The starting design was a nanobody seated against a helical face of the UPF0147 protein PYRAB16980, with CDR2 at the centre of the interface and CDR3 alongside. All structures and binding changes described here were predicted computationally, and none was confirmed by measurement.

Target: MSDVEERINQIIQVLREQVVQDTAVPRNIRRAAEQAIEALMNKEKEPAVRAADAIAILEEISEDPNMPLHTRTIIWEVLGALEQIK

Starting nanobody: QVQLQESGGGLVQPGGSLRLSCAASGFTLLTYSMSWVRQAPGEGREWVSSISSILGFTYYADSVKGRFTIARDNVKNTLYLLMDSLKSDDTAVYYCARSGYGRRPGDPDYWGQGTQVTVSS

Predicted complex (target, then binder):
Amino acid sequence: MSDVEERINQIIQVLREQVVQDTAVPRNIRRAAEQAIEALMNKEKEPAVRAADAIAILEEISEDPNMPLHTRTIIWEVLGALEQIK
Amino acid sequence: QVQLQESGGGLVQPGGSLRLSCAASGFTLLTYSMSWVRQAPGEGREWVSSISSILGFTYYADSVKGRFTIARDNVKNTLYLLMDSLKSDDTAVYYCARSGYGRRPGDPDYWGQGTQVTVSS
Repeated sequence: MSDVEERINQIIQVLREQVVQDTAVPRNIRRAAEQAIEALMNKEKEPAVRAADAIAILEEISEDPNMPLHTRTIIWEVLGALEQIK
Repeated sequence: QVQLQESGGGLVQPGGSLRLSCAASGFTLLTYSMSWVRQAPGEGREWVSSISSILGFTYYADSVKGRFTIARDNVKNTLYLLMDSLKSDDTAVYYCARSGYGRRPGDPDYWGQGTQVTVSS
């Protein structure tokens, strides 16, 4: 498995385990995380394109005032990691 | 009280190695994204390396990639920068920085005092 694919898989795992599965997270934020995961899993596209699609999805909810502080930290780390995938 | 205390700087010949340390107190280092930033005389601050808290990913500036290694020790609550193959261009004061919780990466809320690294023949 390539180093880039390994990083994408770790991002997916964090989104799934710490956002999608956390029922304290508002539904719209959990849905955005699910959509970002789907974009990242689409191996028919290049990693940079998958990352860009996921960034676009997550940026739409990045300013949501109802996002828990811990969740906001996760989303910012994920966005930062995705921006490094070229 | 949050404190970051750098050490391990010094005078070294080109091609040499140094290990910088940043002892953290007043917070758990593992739960924050941490960075090394350097400032050469008469220059602005230049980001060198970061390690993210949740993902544990390491990042390096192109100028140091392959030569420097960032690491952390949870038991000692200490951040490290292992510097190999040092060049004169690496001469700078090196700062340890903590990213603000819940804010964009690269937005430090606490800085150390810095440690001088001088690479000179």

Residues are numbered sequentially along each chain, without an antibody scheme. The binder's polar contacts converged on target Glu77, which was hydrogen bonded by Ser33 of CDR1, the Ser53 side chain, and the CDR2 backbone at Ser53, Ile54 and Leu55. Around it, binder Ile54 lay against target Thr73 and Ile74, Leu55 against Ile11 and Val14, and Phe57 across Arg7, Gln10, Ile11 and Ala81. The binder's Thr58 backbone bonded to target Arg7, and its Tyr59 met target Gln84. In CDR3, Tyr101 covered target Leu69 and Thr73, the Gly102 backbone bonded to that same threonine, and Arg104 rested on target Trp76.

## Mutant 1: Y59F+R103E

Introduced into the starting design, the first parent, Y59F+R103E produced a predicted loss in binding. Without its hydroxyl, the CDR2 ring reached target Gly80 and Ala81 as well as Gln84, while Glu103 in CDR3 gave up the arginine's glancing contact with target Trp76. A hydrogen bond to target Glu77 passed from binder Ser33 to Ser52, and Leu55 lost target Ile11. Neither substitution could be blamed alone, and both were dropped.

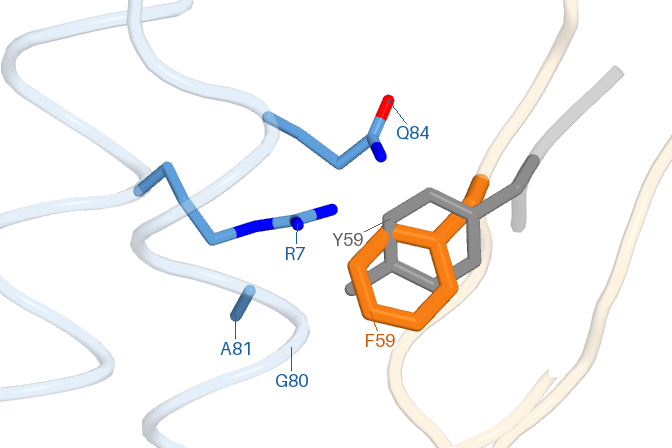
Y59F, with the old side chain in gray, the new one in orange, and target Arg7, Gly80, Ala81 and Gln84 in blue. Throughout, dashed lines are the polar contacts of just the one model drawn; only those that persist from model to model count as bonds in the text.

## Mutant 2: S53H

The computed effect of S53H was neutral for binding. The CDR2 serine had bonded to target Glu77 through both hydroxyl and backbone, and histidine kept only the backbone bond. Elsewhere, binder Tyr59 gained target Ala81 and Tyr101 lost target Thr73. The hydroxyl therefore seemed dispensable, and the parent stayed as it was.

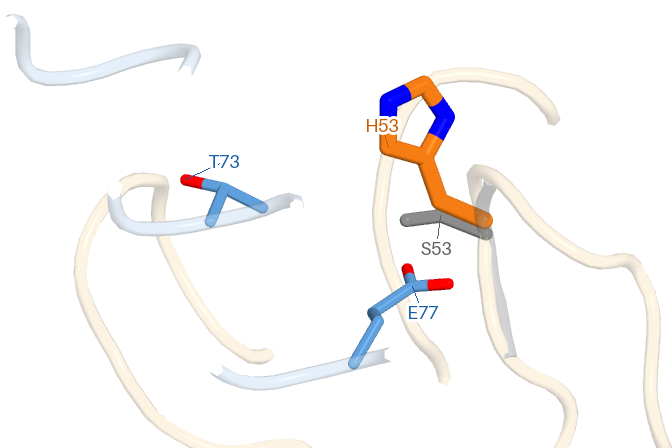
S53H beside target Thr73 and Glu77.

## Mutant 3: L55W

Mutant L55W was modelled as a severely compromised binder and was set aside. Leu55 had fitted among target Ile11, Val14 and Glu77, whereas the tryptophan version could not be placed reliably. An indole is probably too bulky for that space, and could displace the CDR2 backbone that holds the glutamate.

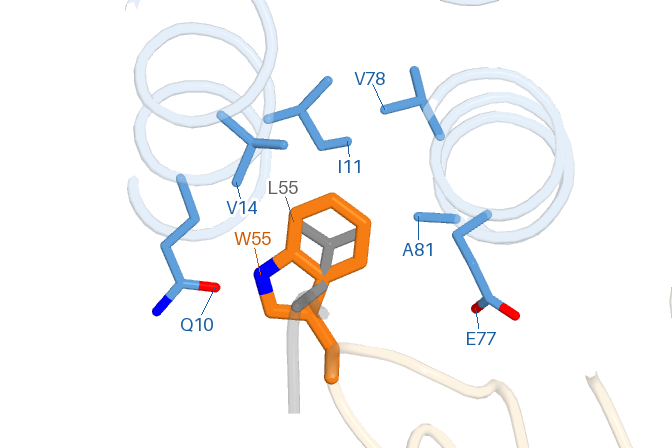
L55W among target Gln10, Ile11, Val14, Glu77, Val78 and Ala81.

## Mutant 4: I54E

Placed in the parent, I54E caused a large loss in predicted binding. The CDR2 isoleucine had nestled against target Thr73, Ile74 and Glu77, and with glutamate no dependable complex emerged. A carboxylate here would presumably sacrifice nonpolar packing and also repel the target's own glutamate. Ile54 was retained.

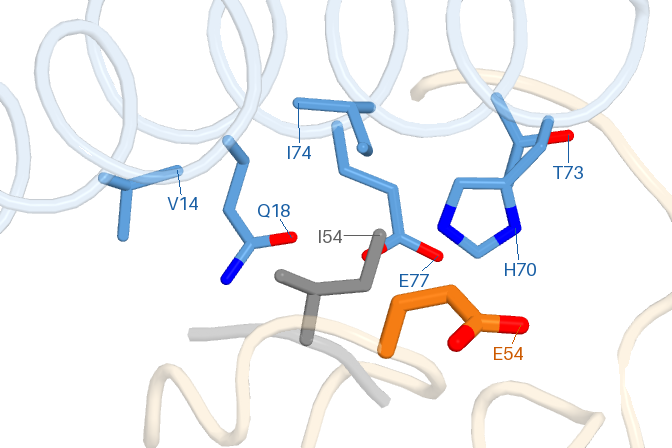
I54E with target Val14, Gln18, His70, Thr73, Ile74 and Glu77.

## Mutant 5: S52G

S52G was predicted to be neutral for binding. Like the serine before it, glycine at this CDR2 position only grazed target Glu77. Binder Ser33 and Thr58 lost their hydrogen bonds and Ile54 left target Thr73, while Leu55 gained target Gln10 and Tyr59 gained target Gly80 and Ala81. These shifts may have offset one another, and the substitution was not kept.

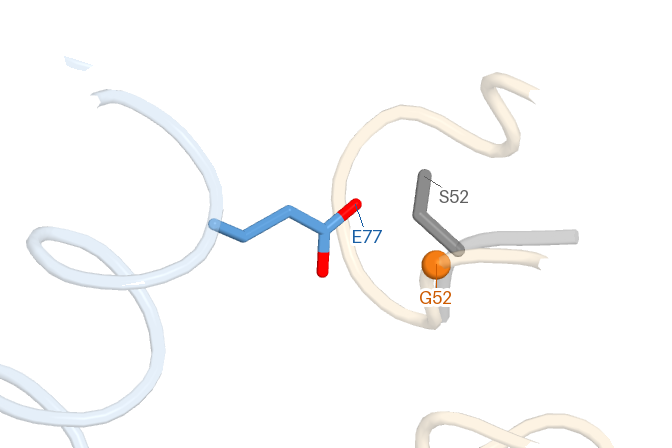
S52G next to target Glu77.

## Mutant 6: S52H

Mutant S52H behaved computationally as the parent's equal. Histidine turned the serine's marginal contact with target Glu77 into steady packing, and binder Tyr101 picked up target His70, yet neither brought an evident benefit. Position 52 appeared tolerant of both smaller and larger residues. The parent was unchanged.

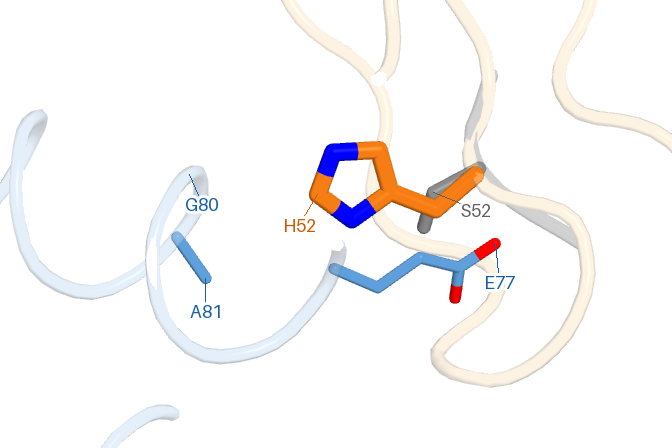
S52H near target Glu77, Gly80 and Ala81.

## Mutant 7: I54L+T58S

Introducing I54L+T58S into CDR2 produced a steep predicted loss in binding. In the parent, Ile54 met target Thr73, Ile74 and Glu77, and the Thr58 backbone bonded to target Arg7; the mutant had no trustworthy bound arrangement. Both substitutions look conservative, but each removes a β-branch, which could alter packing or loop shape. Their effects were not separated, and the pair was discarded.

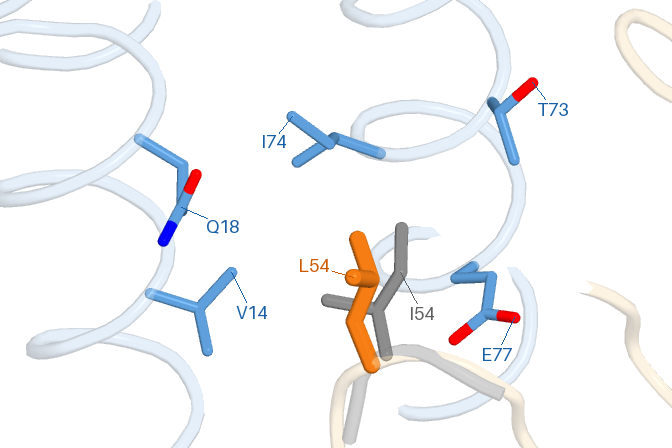
I54L with target Val14, Gln18, Thr73, Ile74 and Glu77.

## Mutant 8: Y59V

The modelled effect of Y59V was strongly unfavorable for binding. The tyrosine had reached from the end of CDR2 to target Gln84, and with valine the nanobody's position became uncertain. A short, branched side chain probably cannot span that gap, although this modest contact hardly explains so large an effect. Tyr59 stayed.

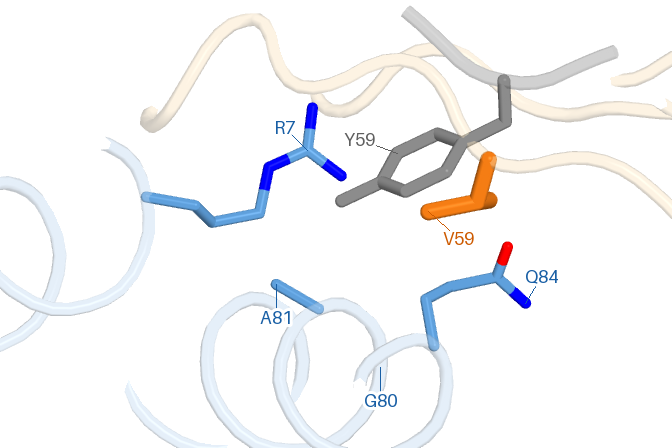
Y59V facing target Arg7, Gly80, Ala81 and Gln84.

## Mutant 9: Y101G

Mutant Y101G was predicted to be a much poorer binder and was not carried forward. The tyrosine had covered target Leu69 and Thr73, and without it no convincing complex formed. Glycine offers no side chain to that patch and may also loosen CDR3, particularly with the binder's Gly102 next door.

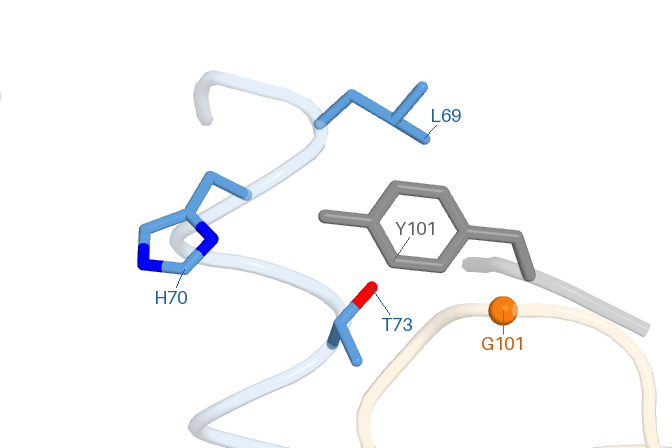
Y101G laid onto the parent's pose, with target Leu69, His70 and Thr73.

## Mutant 10: I54L+Y101G

Built into the parent, I54L+Y101G gave a large computed loss in binding. It altered both binder side chains that had flanked target Thr73, and the mutant could not be positioned with confidence. Since Y101G alone had been similarly damaging, this said little about leucine at position 54. Neither substitution was kept.

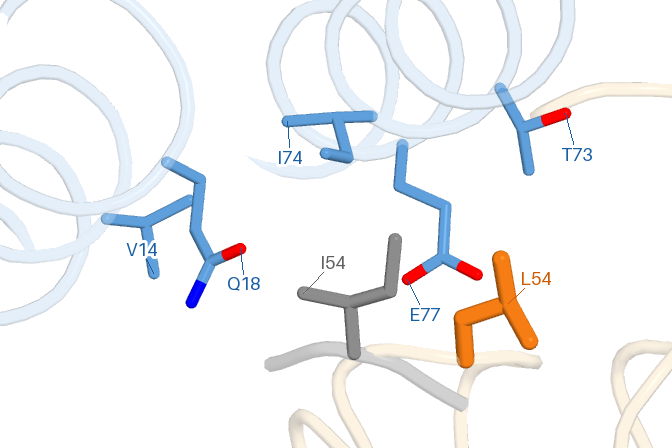
I54L amid target Val14, Gln18, Thr73, Ile74 and Glu77.

## Mutant 11: L55H+F57Q

L55H+F57Q was highly unfavorable for predicted binding. Between them, Leu55 and Phe57 of CDR2 had covered the nonpolar surface of target Ile11, Val14 and Ala81, and their replacements left no well-defined binding mode. Burying histidine and glutamine there would probably cost hydration with little in return, though their separate shares were unknown. The parent stood.

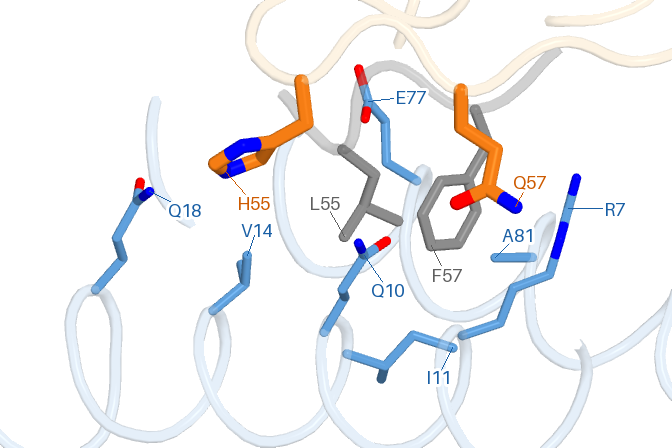
L55H+F57Q laid onto the parent's pose, with target residues including Arg7, Ile11, Val14, Glu77 and Ala81.

## Mutant 12: Y101L

Mutant Y101L was modelled as an improved binder and became the parent. Leucine kept the tyrosine's contact with target Leu69 but let go of Thr73. Meanwhile, binder Ser52 gained a hydrogen bond to target Glu77, and Thr58 lost its bond to target Arg7. Taken with the glycine result, this suggested that position 101 needs hydrophobic bulk against the target's leucine, and that an aliphatic group suits it better than a phenol.

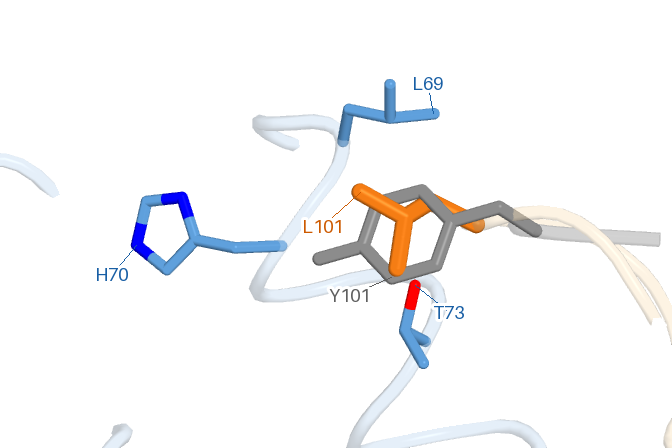
Y101L beside target Leu69, His70 and Thr73.

## Mutant 13: L55T+R103S

In the new parent, L55T+R103S produced a large predicted loss in binding and was rejected. Leu55 by now touched target Val78 as well as Ile11, Val14 and Glu77, whereas Arg103 only brushed target Trp76. The mutant could not be seated reliably. A small, polar threonine in that hydrophobic site was the likelier cause, but it was not tested alone.

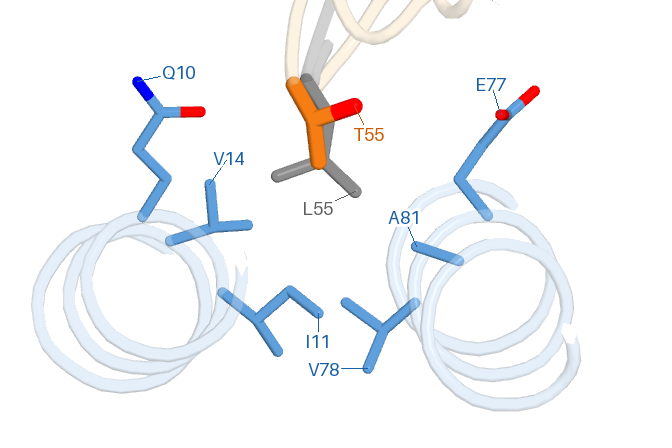
L55T among target Gln10, Ile11, Val14, Glu77, Val78 and Ala81.

## Mutant 14: S53D+L55R

The computed effect of S53D+L55R was severely unfavorable for binding. Both CDR2 residues had helped to hold target Glu77, and no credible interface remained. Aspartate could repel that glutamate, and arginine would bring charge among target Ile11, Val14 and Val78. Either might have sufficed, and the parent was kept.

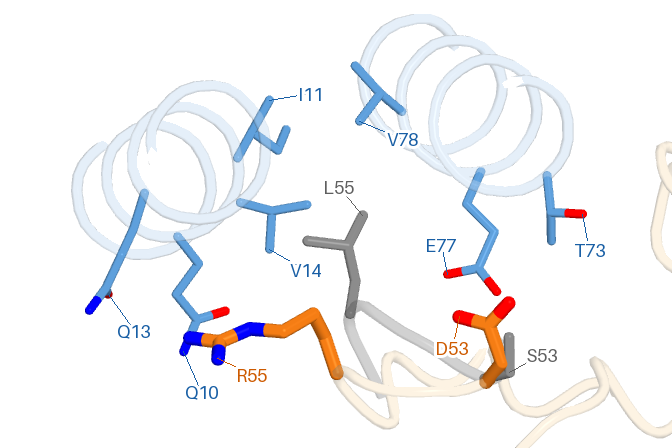
S53D+L55R laid onto the parent's pose, with target residues including Ile11, Val14, Thr73, Glu77 and Val78.

## Mutant 15: R104N

Mutant R104N came out as a far weaker binder in the prediction. The CDR3 arginine had lain against target Trp76, while asparagine merely skimmed target Glu83. Binder Arg103 found target Leu79 and a salt bridge to target Glu59, but Ser33 lost target Glu77, Ile54 lost target Val14, and Leu101 lost target Leu69. The long cationic side chain on the indole may have helped orient the nanobody, and it was retained.

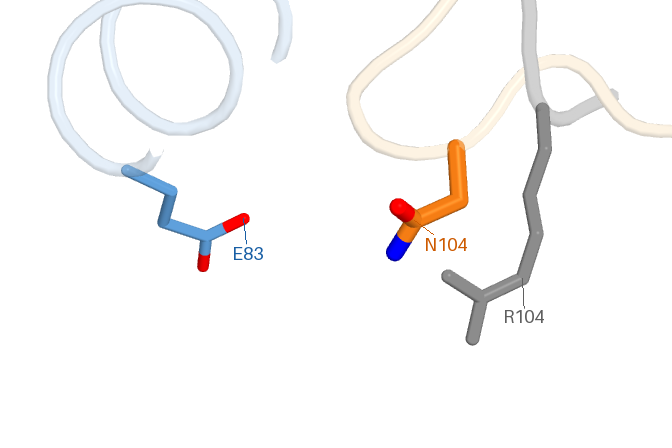
R104N near target Glu83, with the parent laid onto the new pose.

## Mutant 16: L55D+G102A

Added to the parent, L55D+G102A sharply reduced predicted binding. Leu55 had filled the site by target Ile11, Val14 and Val78, and the Gly102 backbone had bonded to target Thr73; the mutant's placement was unresolved. Aspartate is costly to bury, and alanine might strain the CDR3 turn, but the two could not be disentangled. Both were dropped.

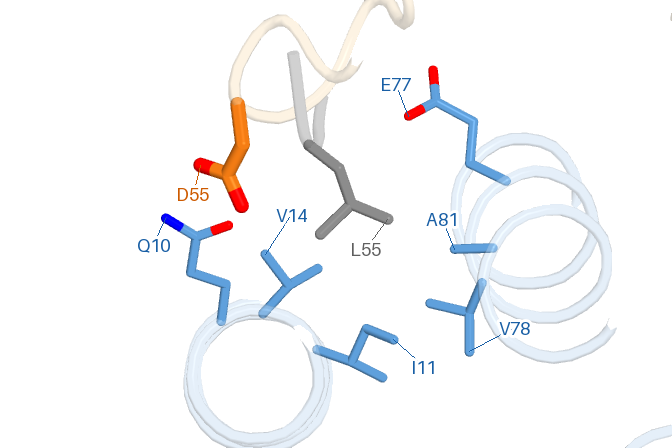
L55D laid onto the parent's pose, with target Gln10, Ile11, Val14, Glu77, Val78 and Ala81.

## Mutant 17: P105I

P105I was computed to be favorable for binding and joined Y101L in the parent. The CDR3 proline had made only fleeting contact with target Trp76, whereas isoleucine settled against target Glu77, leaving other contacts unchanged. The gain could have come from added packing beside the central glutamate, or from releasing proline's constraint on the backbone.

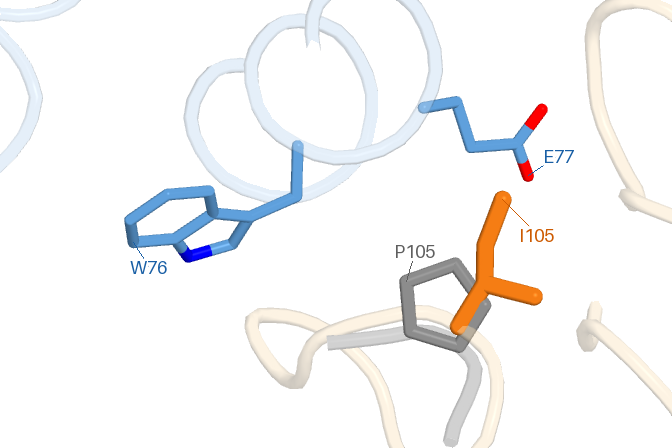
P105I beside target Trp76 and Glu77.

## Mutant 18: S99T+P108Y

Mutant S99T+P108Y was predicted to be an improved binder, and both substitutions were kept. Neither CDR3 position made lasting contact with the target before or after, and binder Ser52 lost its hydrogen bond to target Glu77, so the contacts did not explain the gain. One or both substitutions may have acted through the shape of the loop.

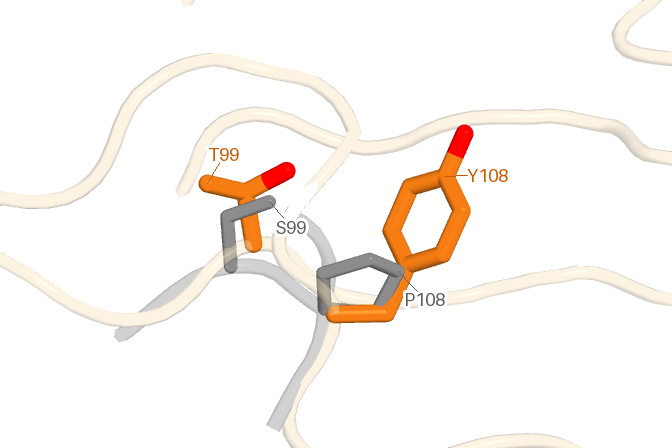
S99T+P108Y, with no target residue close enough to be drawn.

## The resulting design

The best design carried S99T+Y101L+P105I+P108Y, all in CDR3. It was predicted to bind far better than the start, with a confidently modelled interface.

Final nanobody: QVQLQESGGGLVQPGGSLRLSCAASGFTLLTYSMSWVRQAPGEGREWVSSISSILGFTYYADSVKGRFTIARDNVKNTLYLLMDSLKSDDTAVYYCARTGLGRRIGDYDYWGQGTQVTVSS

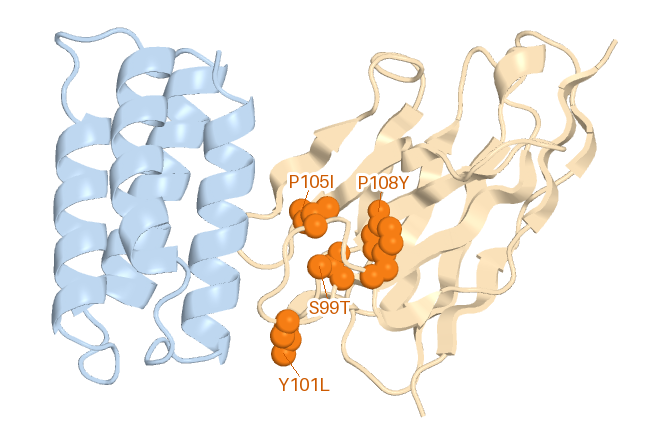
The whole final complex, with the target in pale blue, the binder in pale orange, and the side chains that differ from the start as orange spheres.

## What the target wants

The predictions favored a binder that holds target Glu77 with Ser33 and the backbone of residues 53 to 55, then surrounds it with hydrophobic side chains. Ile54 lay against target Val14, Thr73 and Ile74, Leu55 against target Ile11, Val14 and Val78, and Phe57 over target Ile11 and Ala81, with Tyr59 extending to target Gln84. The side chains at binder positions 52 and 53 seemed less critical, each tolerating histidine.

In CDR3, the predictions preferred leucine at 101 against target Leu69, next to the Gly102 backbone bond to target Thr73. They also favored Arg104 and Ile105, although neither remained a steady contact in the final complex, and Thr99 with Tyr108 as a pair.

The changes to avoid, on this computed evidence, were an acid at binder position 54, tryptophan at 55, valine at 59, glycine at 101 and asparagine at 104. Every mutant with a polar or charged residue at 55 also fared far worse, though always with a second substitution, so a leucine-sized hydrophobe remained the best-supported choice there.